# An antibody Fv against an MTH1187 family protein

The target is an archaeal thiamine-binding protein of the MTH1187 family.

Target sequence (residues unprefixed): MYIGFLIVSPLDKGPSLSRYVKKAVEAVRSSGLEYQVTPMGTVIQSEKLDDIFQCAKAAVEAVRNEGSDRISLTLKVDIRYDRDISMSSKLRSIDEA

Starting Fv (heavy chain H: and light chain L:, each numbered sequentially): VH: QVQLVQSGAEVKKPGSSVKVSCKASGGSDDLEIISWVRQAPGQGLEWMGWINPSVGFKNYAQKFQGRVIITADESSNTAYMELNSLKSEDTAVYYCAKGDVEDDTGGWSISTNGLSIWGQGTMVTVSS VL: DIVLTQTPLSLPVSLGDQASISCRSSQSLNEGYRKLAFHWYLQKPGQSPKLLIYKANERASGVPDRFSGSGSGTDFTLKISRVEAEDLGVYFCSQKGAFGERTFGAGTKLELK

Co-folded model of the target and the binder:
Amino acid sequence: MYIGFLIVSPLDKGPSLSRYVKKAVEAVRSSGLEYQVTPMGTVIQSEKLDDIFQCAKAAVEAVRNEGSDRISLTLKVDIRYDRDISMSSKLRSIDEA
Amino acid sequence: QVQLVQSGAEVKKPGSSVKVSCKASGGSDDLEIISWVRQAPGQGLEWMGWINPSVGFKNYAQKFQGRVIITADESSNTAYMELNSLKSEDTAVYYCAKGDVEDDTGGWSISTNGLSIWGQGTMVTVSS
Amino acid sequence: DIVLTQTPLSLPVSLGDQASISCRSSQSLNEGYRKLAFHWYLQKPGQSPKLLIYKANERASGVPDRFSGSGSGTDFTLKISRVEAEDLGVYFCSQKGAFGERTFGAGTKLELK
Repeated sequence: MYIGFLIVSPLDKGPSLSRYVKKAVEAVRSSGLEYQVTPMGTVIQSEKLDDIFQCAKAAVEAVRNEGSDRISLTLKVDIRYDRDISMSSKLRSIDEA
Repeated sequence: QVQLVQSGAEVKKPGSSVKVSCKASGGSDDLEIISWVRQAPGQGLEWMGWINPSVGFKNYAQKFQGRVIITADESSNTAYMELNSLKSEDTAVYYCAKGDVEDDTGGWSISTNGLSIWGQGTMVTVSS
Repeated sequence: DIVLTQTPLSLPVSLGDQASISCRSSQSLNEGYRKLAFHWYLQKPGQSPKLLIYKANERASGVPDRFSGSGSGTDFTLKISRVEAEDLGVYFCSQKGAFGERTFGAGTKLELK
């Protein structure tokens, strides 16, 4: 299981960014991946690393299609081969610590 | 209850094109994700592609890449499937379908991707 | 690409029989999102397909409890505890990959002996 943290921001738009954030989230919904929207960004997870990258690309394309000509993508991916991870297991580990 | 109503049957010559419409009515104002599936006479179901009109995203089955164009008009709640360079093997009933039950599992969201609502089908016959 | 293989392709029954239809995936559909994207459809003669079972084992709205779905990994099963006349038709298994790709099994025709 791979967990990604995704932030997609237009850099050429004024202070009202919610329209573009909504489109990025709809791109995540179109991917069919499990996801959670947070105040800081969107968490996604998949059994395939390629799905994480394709989802990030789709989110950028959604913001581009909404009219942004300059876009910042931040993607952090947690990759572990020594144990199985999920968003639920990460949250449980934090709570137990 | 949401309904999907498709355009009427069509008879086409080989090499021509067909454009089938699919109108959503009787529910949400949003068109949502629309999938297209076809069925040749006496055969199984074959997925062609989908569109999410809110972001303009589409995905086509490899078999139809270059021949299929799926579009949508959110203002009329209508999706379209256009198939070009028709051959006799494209004779089939063409369905539009939708259905995305959003599950909330422990604070997570996921689309179930089950096609719960289907149009009535559009018969396209390709004959010389 | 994932291939779904249904067996049998034709299942003759008498009314009141139990029926069992198998669907095998060429790749494992583990718990996670892949199991959640496994479905069964019923197409009655002259009708559009109808969603019967979603998430491998959840009955769609209005589906009687004589229908049950089970399985994981590569092997999935649809069971009908007592076949009724309204159950006759063609059953399709289906899966959806990430980004909306779908595949269907070839279908199993449930028909009277």

Every structure and every effect on binding described here comes from computation, not from experiment.

## CDR-H3, CDR-L3 and CDR-H2

What happens when H:W108Y puts a smaller, more polar ring in CDR-H3? The variant ranks lower than the starting design. Neither has a reliable placement on the target, so there are no contacts to explain the difference.

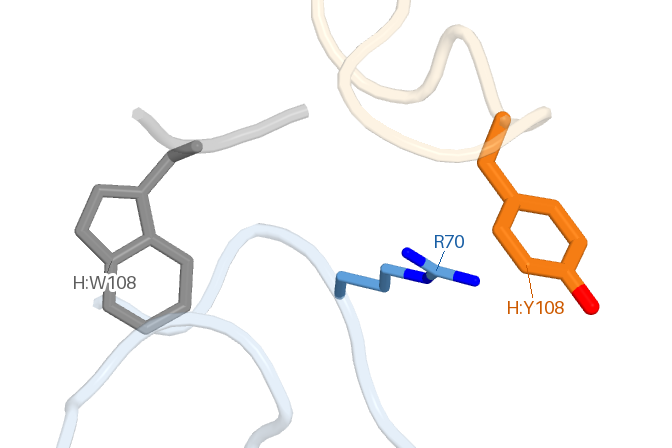
H:W108Y near target R70, with the old binder overlaid on the new pose, the old side chain in gray, the new in orange and the target in blue. Only one of the repeated predictions is pictured each time, with dashes for its possible hydrogen bonds; the description keeps to bonds found in a majority of the models.

How does L:F99L, an aliphatic side chain in place of a ring in CDR-L3, compare? It also ranks below the start. The position stays hydrophobic, and the pose stays uncertain.

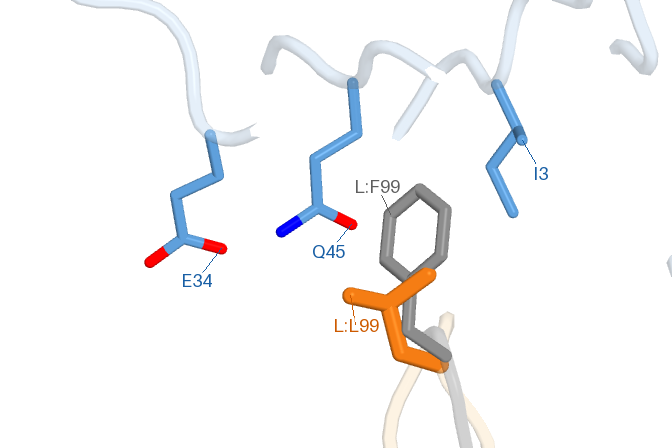
L:F99L near target I3, E34 and Q45, with the old binder overlaid on the new pose.

What about a positive charge in CDR-H2, through H:N52K? The ranking falls. Exchanging a short amide for a long, flexible lysine leaves the binding site unresolved.

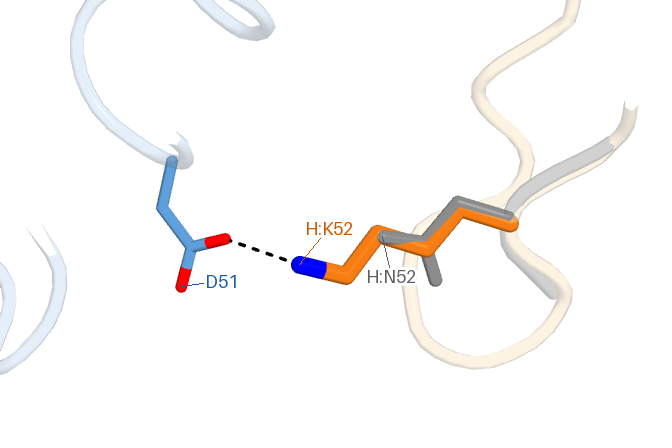
H:N52K near target D51, with the old binder overlaid on the new pose.

How do H:F57Y, H:S109V and L:F99L fare together? They rank lower. The variant adds a hydroxyl to CDR-H2, removes one from CDR-H3 and drops the CDR-L3 ring, but with no dependable pose their effects cannot be separated.

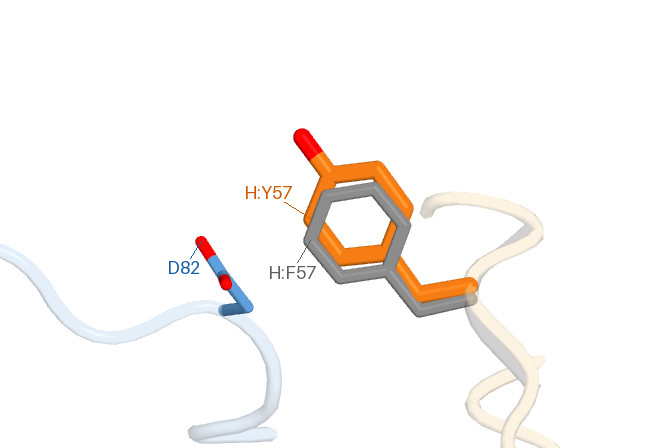
H:F57Y near target D82, with the old binder overlaid on the new pose.

What does an aromatic ring, H:N52F, do in CDR-H2? This variant ranks lower too, again without a settled pose. The starting design remains the running best.

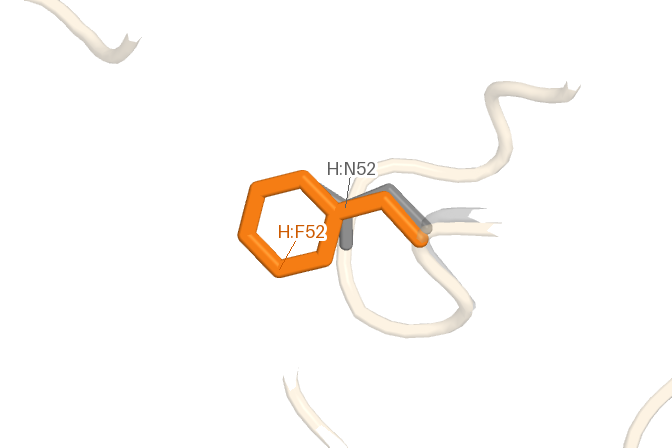
H:N52F, with the old binder overlaid on the new pose and no target residue close enough to draw.

## CDR-H2 and the target's helices

What comes of lengthening a CDR-H2 side chain by one carbon, with H:V55I? The variant ranks higher and becomes the running best. A defined pose appears, in which H:I55 rests against target K23, E26, A27 and A62 while its backbone hydrogen-bonds to N65. Alanines and the aliphatic stems of lysine and glutamate can form a nonpolar patch, which isoleucine plausibly fills better than valine.

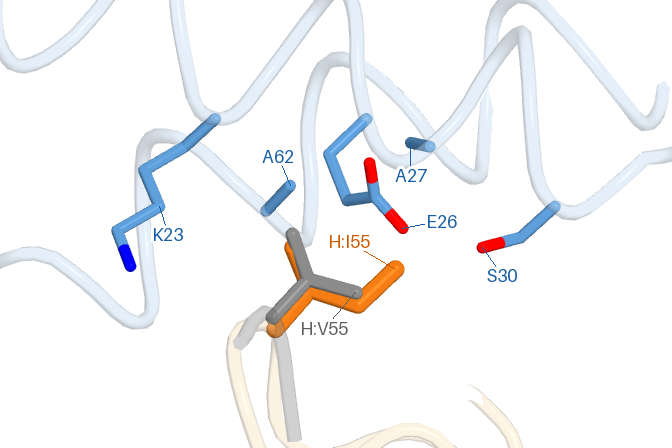
H:V55I with target K23, E26, A27, S30 and A62.

Where does the combination of H:F57V, H:D100S and L:A37Q land? It ranks much higher, and all three replacements are carried forward. In CDR-H2, the phenylalanine lay across target A27, A58, E61 and A62, whereas the smaller valine meets only E61. In CDR-H3, the aspartate only grazed R29, and the serine hydrogen-bonds to it. In CDR-L1, the glutamine reaches the backbone of G32 with a hydrogen bond, where alanine had no lasting contact.

Nearby, the H:G56 backbone gains a bond to N65, H:E102 settles against R29 and H:S111 bonds to R29, although L:F99 leaves D51. Shedding the ring may let the loops seat more closely, but no single replacement can be given the credit.

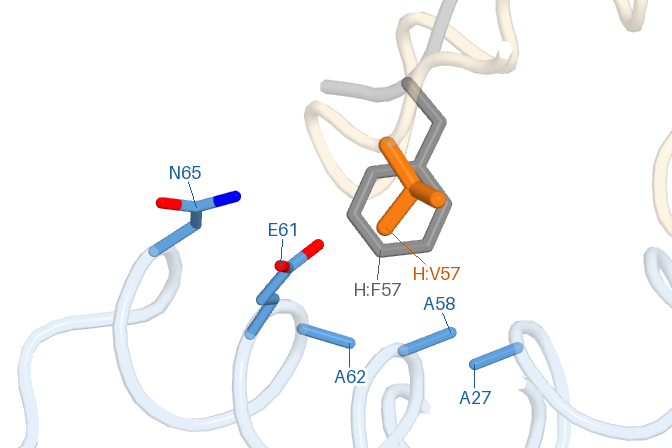
H:F57V with target A27, A58, E61, A62 and N65.

How does the isomer swap H:I55L turn out? It ranks far below the running best. The pose becomes unreliable, so the packing across the helices can no longer be traced. Leucine has isoleucine's size but branches farther from the backbone, which suggests that this patch selects for shape as well as size.

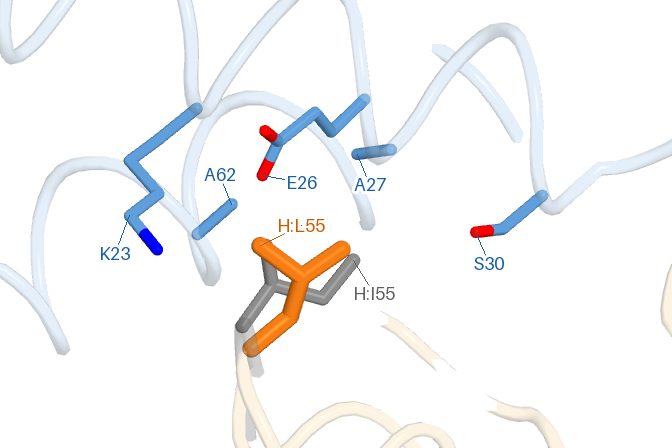
H:I55L with target K23, E26, A27, S30 and A62.

What follows from H:W50H, also in CDR-H2? The ranking drops steeply. Tryptophan leans on target S30, while the smaller, more polar histidine keeps no stable contact. The salt bridge from L:R34 to E47 disappears too, so the large ring may help position the whole Fv.

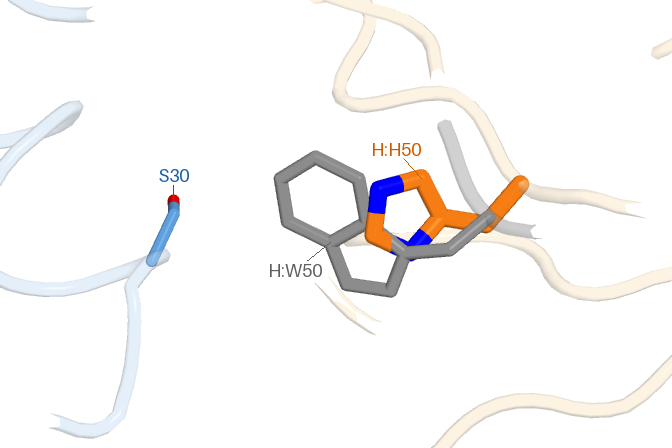
H:W50H with target S30.

What if position 52 takes another small polar residue, through H:N52T? The variant ranks lower. Asparagine hydrogen-bonds to both E26 and S30 of the target, and threonine keeps only S30. H:S54 picks up E26 and L:F99 regains D51, but the bonds from H:G56 to N65 and H:S111 to R29 are lost. The amide's longer reach seems to hold the surrounding network in register.

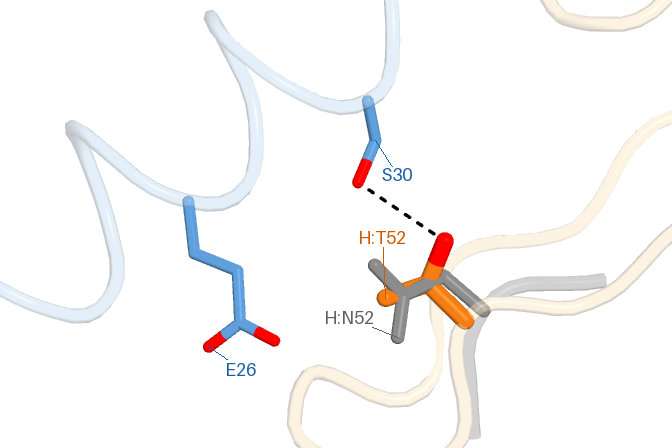
H:N52T with target E26 and S30.

## CDR-L3 and neighboring heavy-chain loops

What is the joint effect of H:E102P and H:N113D in CDR-H3 with L:F99V in CDR-L3? The variant ranks much lower, and its pose is uncertain. In the running best, H:E102 lies against target R29 and H:N113 has no persistent contact. L:F99 nestles among S30, S31, Q54, C55 and A58, with a main-chain hydrogen bond to S31. The shrunken side chain, the rigid proline and the shifted charge could each contribute.

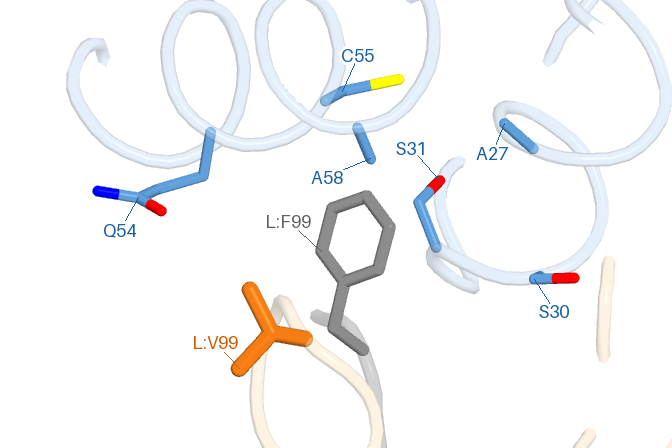
L:F99V with target A27, S30, S31, Q54, C55 and A58.

And L:F99S on its own? It too ranks far lower, with no trustworthy pose. Serine could still offer a backbone bond, but it cannot replace the broad nonpolar face that phenylalanine presents to the helices. This isolated change points to the ring as an anchor.

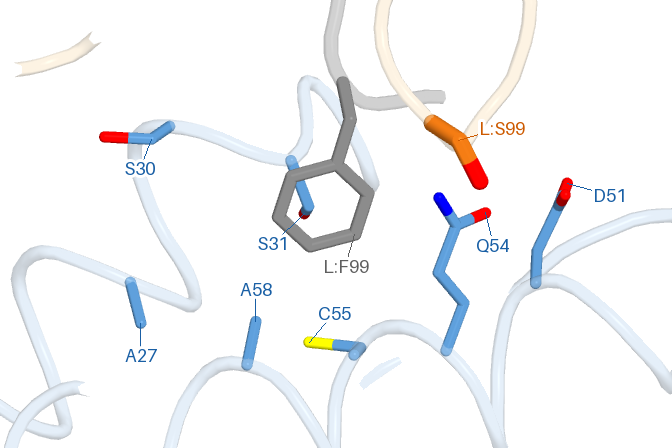
L:F99S, overlaid on the earlier design's pose, with target A27, S30, S31, D51, Q54, C55 and A58.

How much does H:N113S matter in CDR-H3? It ranks about level with the running best and is not adopted. Neither side chain holds a contact with the target, which fits the lack of change. L:E31 comes close to the like-charged E47, with no evident net cost.

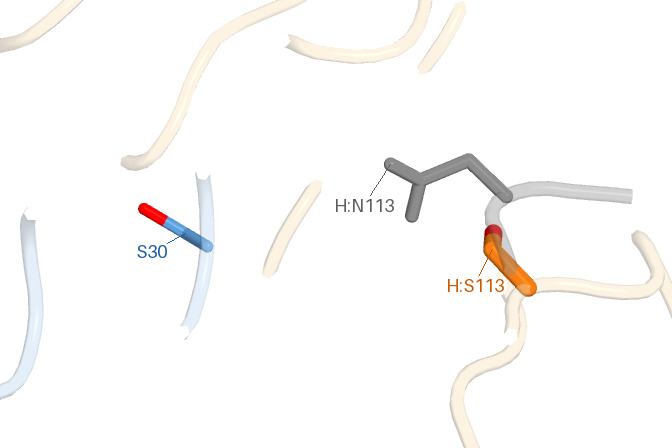
H:N113S with target S30.

What does H:N52K do in the current background? The variant ranks much lower. The asparagine's bonds to target E26 and S30 give way to an unresolved pose. Lysine might seem a natural partner for E26, but it is probably too long for a site that a short amide already reaches.

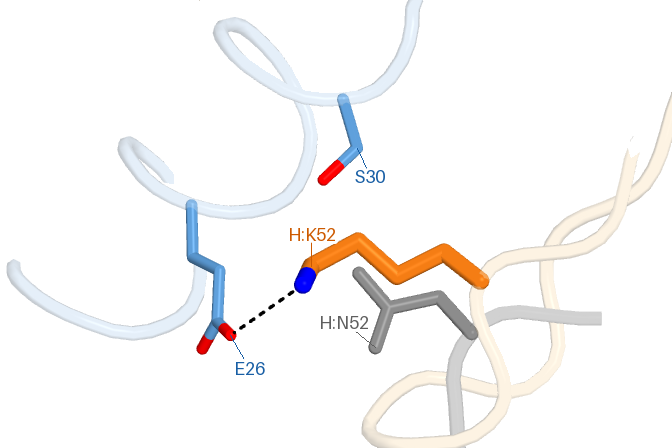
H:N52K with target E26 and S30.

## CDR-H3 and CDR-L1 along the target's strand and loops

How do three longer CDR-H3 side chains, H:E102M, H:S109M and H:S111R, perform? Together they rank lower. H:M102 keeps contact with target R29 and adds Y35, while H:M109 preserves serine's packing and backbone bond with Y35. H:R111 still lies against R29 but trades the hydrogen bond to it for a salt bridge with E26, and L:R34 loses its bridge to E47. Removing an acid and adding a base beside R29 may be unfavorable, though the variant does not isolate that cause.

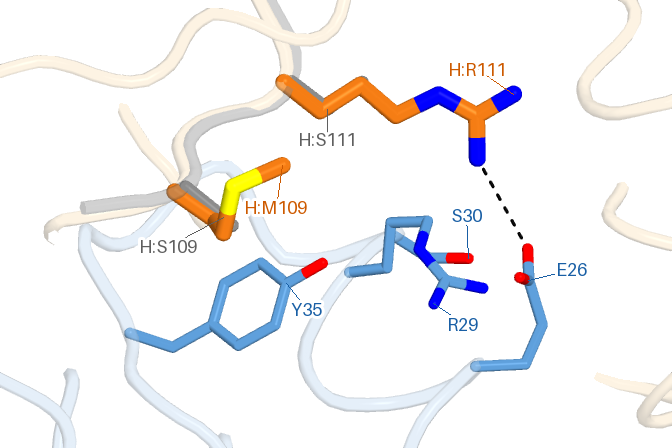
H:S109M and H:S111R with target E26, R29, S30 and Y35.

What results from L:Y33S in CDR-L1? The variant ranks higher and takes over as the running best. Serine touches target E34 as tyrosine did, while H:N52 loses its bond to S30 and H:I110 its contact with E34. These contacts do not explain the gain, though a small polar residue may sit more easily beside the charged loop.

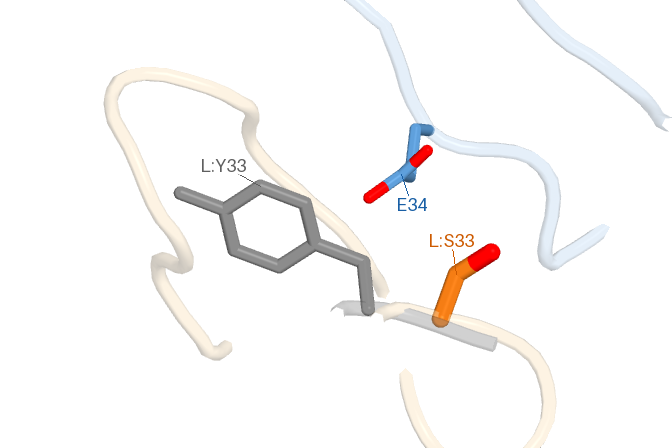
L:Y33S with target E34.

What do H:G56N in CDR-H2 and H:S109Y and H:S111A in CDR-H3 bring? The combination ranks far lower. Positions 56 and 109 keep their backbone bonds to target N65 and Y35, and H:Y109 still packs against Y35. Alanine, lacking a hydroxyl, loses the bond to R29 and only brushes it.

H:E102 also leaves R29, H:W108 leaves I44 and L:F99 leaves A58, although H:N52 regains S30 and L:F99 reaches D51. A looser hold on R29 is a plausible cause, but the added bulk at 56 or 109 may matter too.

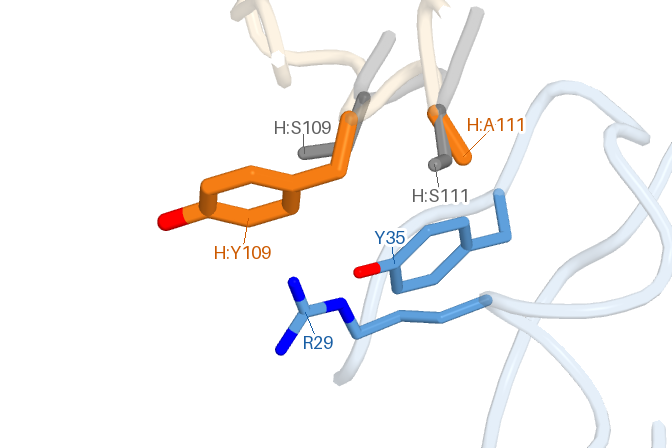
H:S109Y and H:S111A with target R29 and Y35.

## The whole interface

The best design overall carries H:V55I, H:F57V, H:D100S, L:A37Q and L:Y33S. It ranks far above the start and has a well-defined predicted interface.

Its sequence: VH: QVQLVQSGAEVKKPGSSVKVSCKASGGSDDLEIISWVRQAPGQGLEWMGWINPSIGVKNYAQKFQGRVIITADESSNTAYMELNSLKSEDTAVYYCAKGSVEDDTGGWSISTNGLSIWGQGTMVTVSS VL: DIVLTQTPLSLPVSLGDQASISCRSSQSLNEGSRKLQFHWYLQKPGQSPKLLIYKANERASGVPDRFSGSGSGTDFTLKISRVEAEDLGVYFCSQKGAFGERTFGAGTKLELK

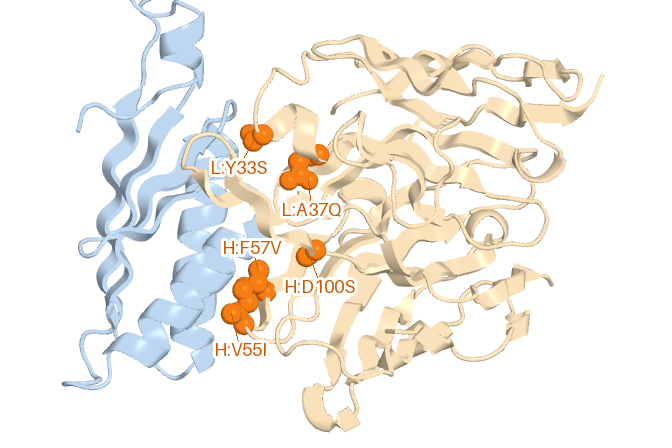
The final complex, with the target in pale blue, the binder in pale orange and side chains that differ from the start as orange spheres.

On the target's helices, the predictions favor closely fitting hydrophobic side chains: isoleucine at H:55 over A27 and A62, tryptophan at H:50 against S30, and phenylalanine at L:99 among S31, Q54, C55 and A58. A compact valine at H:57 accompanies them, though it is tested only in combination.

The charged helix residues appear to suit short partners. H:N52 bonds to E26, while H:S111 bonds to R29 and H:E102 forms a salt bridge with it. Backbone bonds tie CDR-H2 to K23 and N65, and CDR-H3 to Y35 and Q36. H:W108 spreads over the strands at E34 to Q36 and V43 to Q45. At the loops, L:N30 bonds to E47, and serine is preferred to tyrosine at L:33 beside E34.

The predictions argue against leucine at H:55, histidine at H:50, a small side chain at L:99, and lysine or threonine at H:52. Less certainly, they discourage changing H:E102 and H:S111 around R29. On this target, the shape and reach of a side chain appear to count for more than added bulk or charge.